Q: The target is a bacterial glutaredoxin: MDSLILKNQITIFTTTYCPYCTFAKDFLTRNALPFVEIDVTGNTSFREDLVKKTGGRTTVPQIFIGETSIGGYDDLMALSKTNNFEKLLKNAGIMLKNPLD

The starting binder is a nanobody: QVQLQESGGGLVQAGGSLRLSCAASGRTSTLKVMGWFRQAPGKEREFVAAIFVDEPNSYDADSVKGRFAISRDNAKNTVYLQMNSLKPEDTAVYYCAATRILRISTNPRKYDYWGQGTQVTVSS

How does it sit on the target?

A: Every structure and binding effect here is computed, not measured. Numbering is sequential along each chain, with no antibody scheme.

The binder's CDR3 runs along a target strand, with Ile104 and Thr106 pairing backbone to backbone across target Phe35 and Glu37. Binder Arg103, Ser105 and Lys110 gather around that glutamate. Binder Phe52 and Leu102 rest against target Pro34, while Tyr59, in CDR2, lies on target Leu4, Val36 and Ile38.

Q: Would you expect L102E to destabilise the complex?

A: Yes, it is predicted to be greatly destabilised. The CDR3 leucine sits against target Ala32 and Pro34, and with glutamate the binder cannot be placed reliably. A charge probably suits that nonpolar patch poorly.

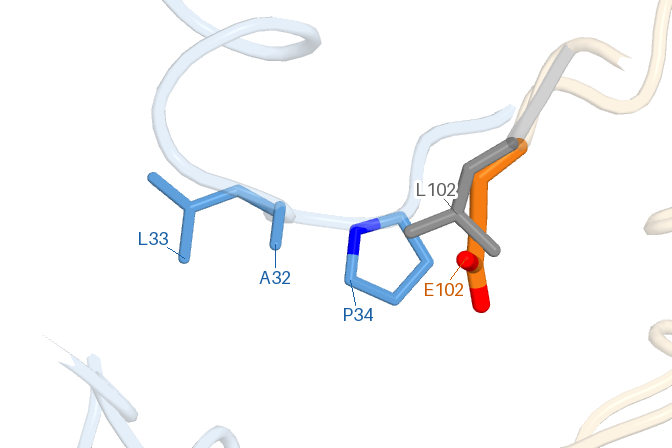
L102E beside target Ala32, Leu33 and Pro34, with the old side chain gray, the new one orange and target residues blue. The close-ups each come from a single predicted structure, whose polar contacts are dashed; the text counts only contacts that most of the models share.

Q: Is Y59F likely to strengthen binding?

A: Yes, the predicted gain is large, and this design becomes the running best. Phenylalanine covers target Leu4, Val36 and Ile38 just as tyrosine does. Only the hydroxyl goes, which suggests it is costly to accommodate at this hydrophobic patch.

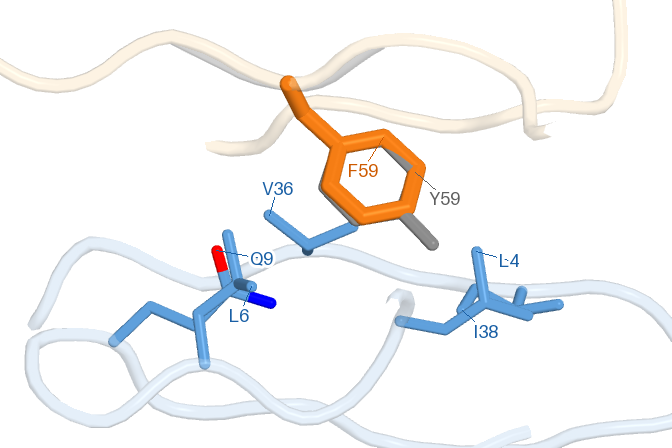
Y59F among target Leu4, Leu6, Gln9, Val36 and Ile38.

Q: After F52S, does the binder bind more or less avidly?

A: Far less avidly, by prediction. The CDR2 ring rests on target Pro34, and serine leaves no dependable binding arrangement. A small polar group presumably cannot replace the contact between rings.

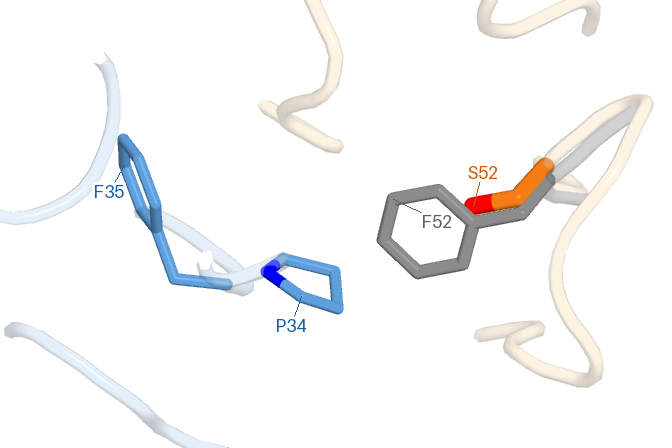
F52S beside target Pro34 and Phe35.

Q: Does the I104Y variant retain less affinity than the running best?

A: Yes, its predicted affinity is much lower. The CDR3 isoleucine touches target Val36 and pairs with the backbone of Phe35 and Glu37. With tyrosine the binder sits differently, pairing with target Glu37 and Asp39 and touching Leu4 and Ile38. The ring may be too bulky for the original alignment.

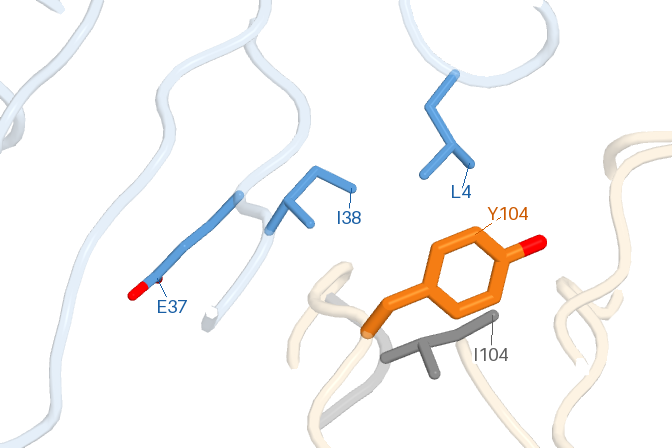
I104Y near target Leu4, Glu37 and Ile38, with the old binder laid onto the new pose.

Q: True or false: N57T would boost affinity.

A: False; predicted affinity goes down. The CDR2 asparagine hydrogen-bonds to the backbone of target Asn8, whereas threonine only grazes Asn8 and Gln9, probably for lack of reach.

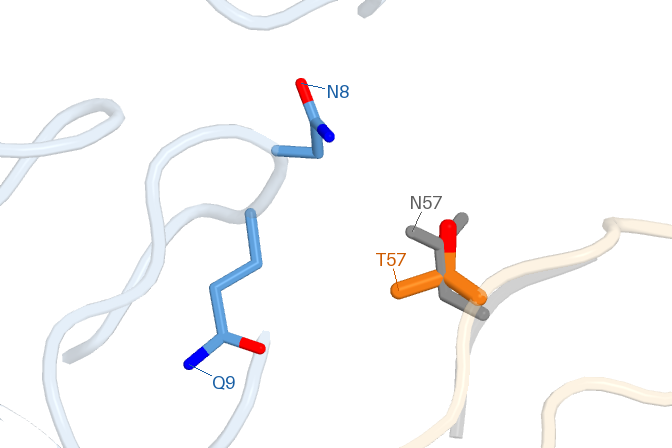
N57T beside target Asn8 and Gln9.

Q: Can you tell me whether F59Q improves or worsens binding?

A: It worsens modelled binding. Glutamine still touches target Leu4 and Val36 and adds hydrogen bonds to Gln9 and the Ser3 backbone, but loses Ile38. The new bonds apparently do not repay the lost hydrophobic cover.

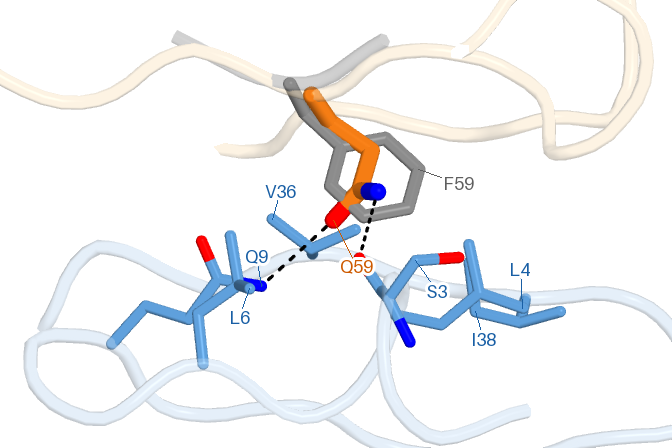
F59Q among target Ser3, Leu4, Gln9, Val36 and Ile38.

Q: Would you expect S105T to destabilise the complex?

A: Yes, it is predicted to be less stable. The CDR3 serine hydrogen-bonds to target Glu37, which threonine hardly reaches. Binder Thr106 loses its bond to the target Asp39 backbone, and binder Lys110 its salt bridge to Glu37. The added methyl may disturb the loop's fit.

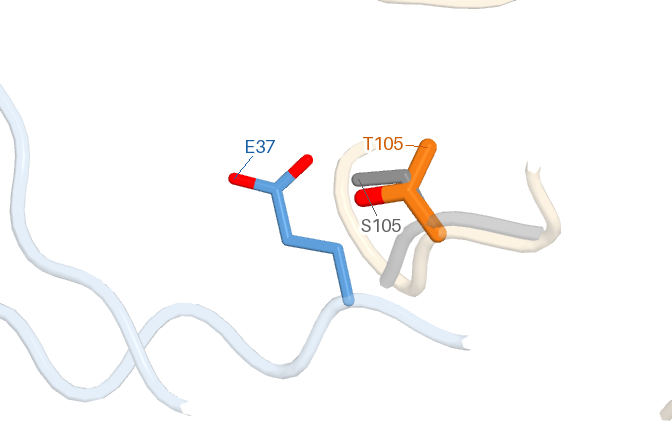
S105T beside target Glu37.

Q: Is F52L likely to strengthen binding?

A: No, it is expected to weaken it sharply. Leucine loses target Pro34 and finds no lasting partner. The binder shifts, and its Glu55 loses a salt bridge to target Lys97. Hydrophobicity alone seems insufficient here.

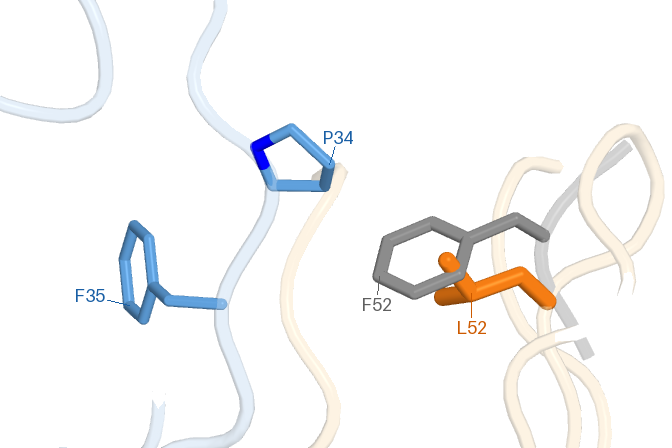
F52L beside target Pro34 and Phe35.

Q: After L102Y, is binding more or less avid?

A: Much less avid, as modelled. Tyrosine keeps target Ala32 and Pro34 and adds Leu33, while binder Lys110 loses its salt bridge to target Glu37. The ring may fit awkwardly, but the contacts do not explain so large a drop.

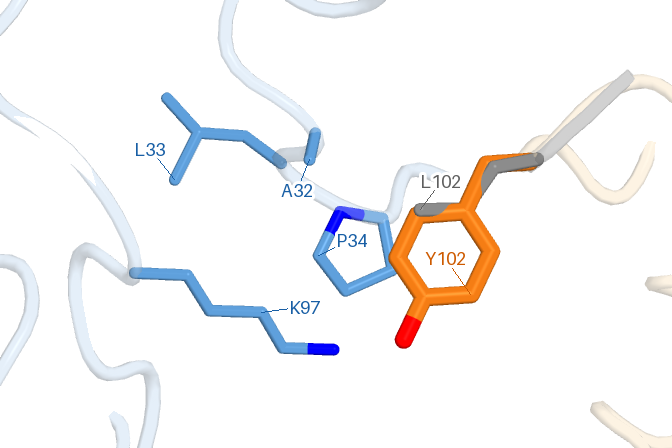
L102Y beside target Ala32, Leu33, Pro34 and Lys97.

Q: Does the F52Y variant retain less affinity than the running best?

A: Yes, it is predicted to retain far less. Tyrosine stays on target Pro34 and adds a hydrogen bond to the Phe35 backbone, but binder Glu55 loses its salt bridge to target Lys97. Accommodating the hydroxyl may cost more than its bond returns.

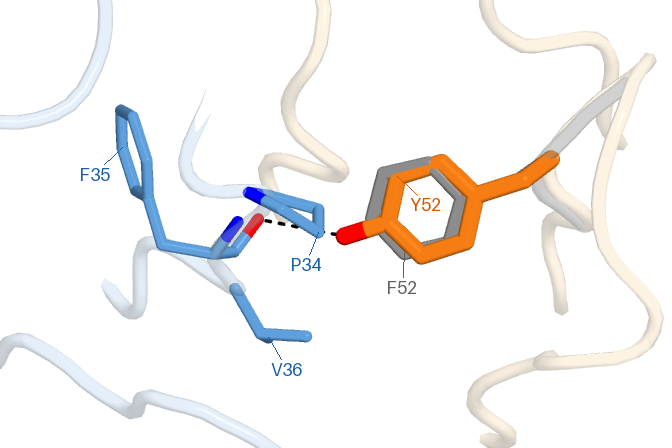
F52Y beside target Pro34, Phe35 and Val36.

Q: True or false: R103K would boost affinity.

A: False; computed affinity falls steeply. In CDR3, lysine keeps the contact with target Phe35 and the salt bridge to Glu37, but no longer lies against that glutamate, and its charge comes near target Lys25. Poorer packing and repulsion may both contribute.

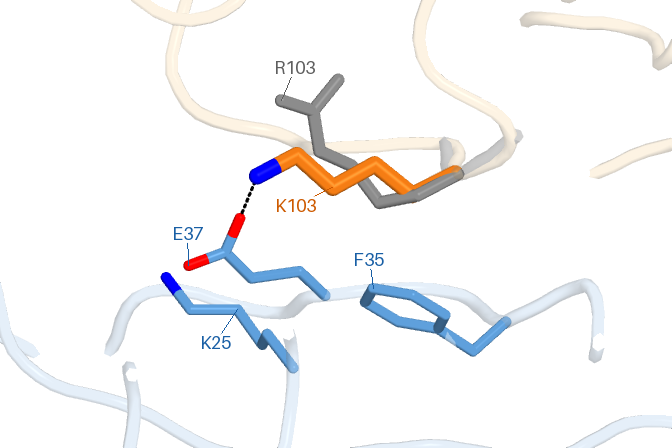
R103K among target Lys25, Phe35 and Glu37.

Q: Does K110Q improve or worsen binding?

A: It improves predicted binding and joins Y59F in the running best. The CDR3 lysine forms a salt bridge with target Glu37 but also sits near the positive Lys25. Neutral glutamine only brushes both, so relief from repulsion plausibly outweighs the lost bridge.

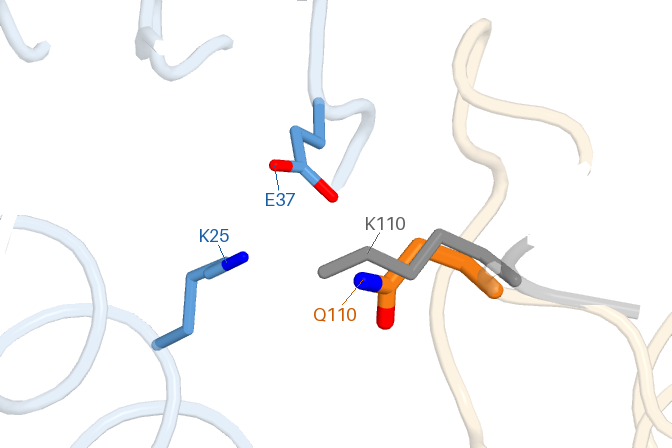
K110Q beside target Lys25 and Glu37.

Q: Would you expect S105Y to destabilise the complex?

A: Yes, severely, by prediction. Where serine hydrogen-bonds to target Glu37, tyrosine leaves the binder without a credible placement. There is probably no room for a ring.

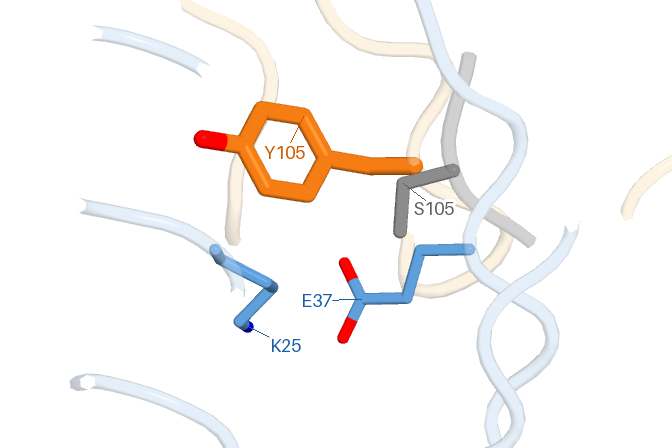
S105Y near target Lys25 and Glu37, with the variant laid onto the earlier design's pose.

Q: Is F59L likely to strengthen binding?

A: No, predicted binding weakens. Leucine reaches target Leu4 and Val36 but no longer Ile38, and binder Asp62 comes away from Leu4. The smaller side chain seems unable to span the patch.

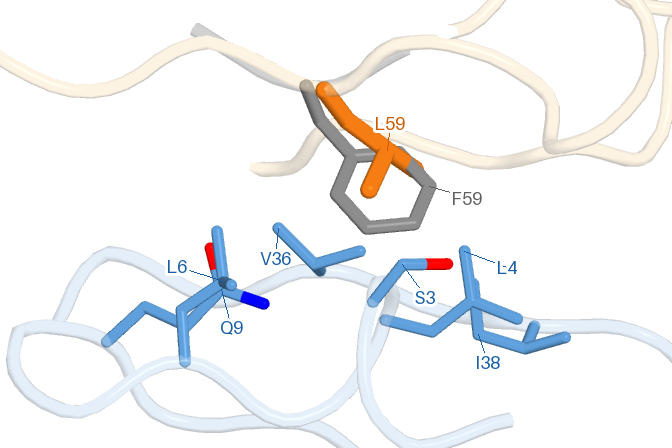
F59L among target Ser3, Leu4, Val36 and Ile38.

Q: After F59Y, does the binder bind more or less avidly?

A: Far less avidly, as computed. The restored tyrosine keeps phenylalanine's contacts, adds target Leu6 and Gln9, and hydrogen-bonds to the Leu4 backbone. These gains do not account for the loss; crowding the hydroxyl or stripping its water might.

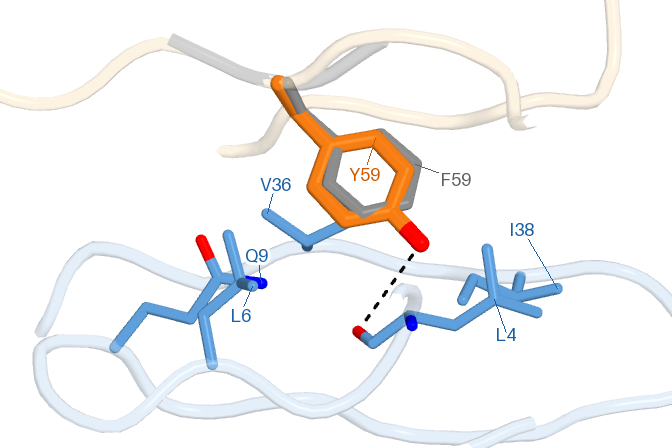
F59Y among target Leu4, Leu6, Gln9, Val36 and Ile38.

Q: With binder Gln110 now in place, does the S105T variant retain less affinity than the running best?

A: Yes, predicted affinity is again lower. Threonine touches target Glu37 without serine's hydrogen bond. Binder Thr106 loses contact with target Ile38, and binder Asn107 its bond to target Asp39. Binder Arg103 gains a salt bridge to Glu37 that the running best lacks, but approaches target Lys25. Branching again seems to unsettle the loop.

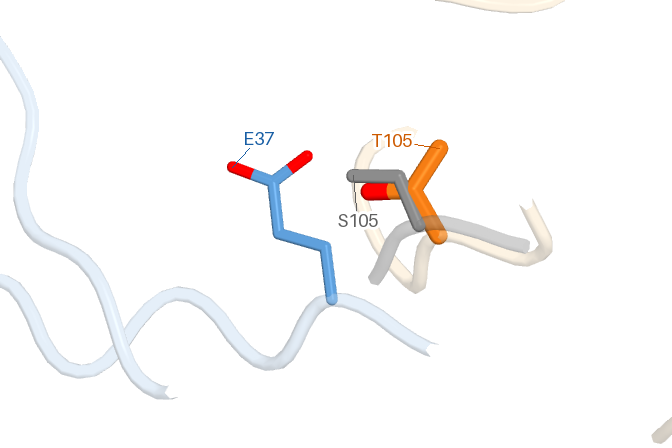
S105T next to target Glu37.

Q: True or false: L102R would boost affinity.

A: False; modelled affinity drops greatly. The binder sits differently, with arginine away from target Ala32 and Pro34 and only skimming Phe35 and Glu37. That patch appears to suit neither charge.

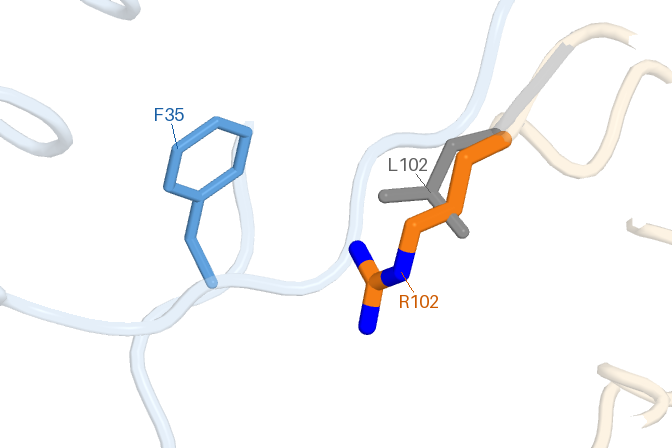
L102R near target Phe35, with the old binder laid onto the new pose.

Q: Can you tell me whether I104M improves or worsens binding?

A: It makes predicted binding much worse. Methionine keeps the backbone bonds to target Phe35 and Glu37 and still touches Val36, so the contacts offer no explanation. Isoleucine's compact, branched shape may support strand pairing better.

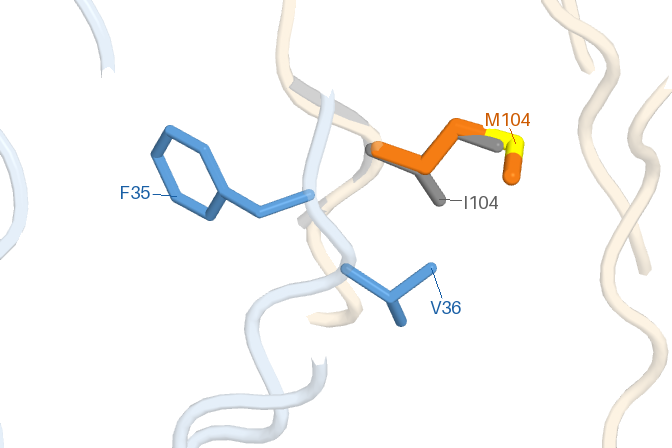
I104M beside target Phe35 and Val36.

Q: Would you expect F52L, made in the current running best, to destabilise the complex?

A: Yes, a large destabilisation is predicted here too. Leucine meets target Val36 instead of Pro34, and the binder takes another orientation. This again suggests that the ring helps hold it in position.

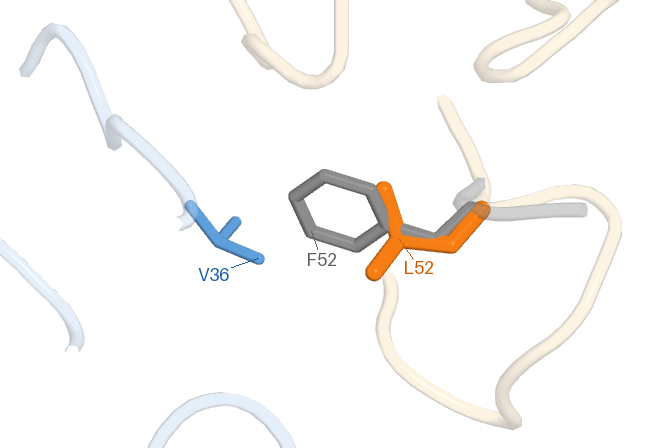
F52L near target Val36, with the old binder laid onto the new pose.

Q: Which design is best overall?

A: The one with the substitutions Y59F+K110Q, which has a confidently modelled interface and is predicted to bind far better than the start: QVQLQESGGGLVQAGGSLRLSCAASGRTSTLKVMGWFRQAPGKEREFVAAIFVDEPNSFDADSVKGRFAISRDNAKNTVYLQMNSLKPEDTAVYYCAATRILRISTNPRQYDYWGQGTQVTVSS

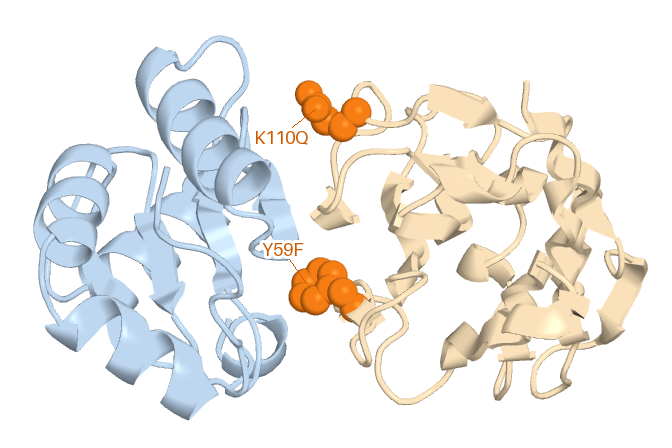
The whole final complex, with the target pale blue, the binder pale orange and the Y59F+K110Q side chains as orange spheres.

Q: What does this target want from a binder?

A: The predictions favor CDR3 backbone pairing with the target strand around Phe35 and Glu37, supported by closely fitted nonpolar side chains. These are binder Ile104 on target Val36, binder Phe52 and Leu102 around target Pro34, and binder Phe59 across target Leu4, Val36 and Ile38.

At the binder's polar positions, they favor Asn57 reaching the target Asn8 backbone, Arg103 and a small Ser105 against target Glu37, and neutral Gln110 near target Lys25.

In the binder, they disfavor ring hydroxyls or nonaromatic replacements at 52 and 59, charge or a bulky ring at 102, longer side chains at 104, added bulk at 105, and lysine close to target Lys25. Extra hydrogen bonds do not by themselves improve predicted binding; shape and nonpolar fit appear to matter more.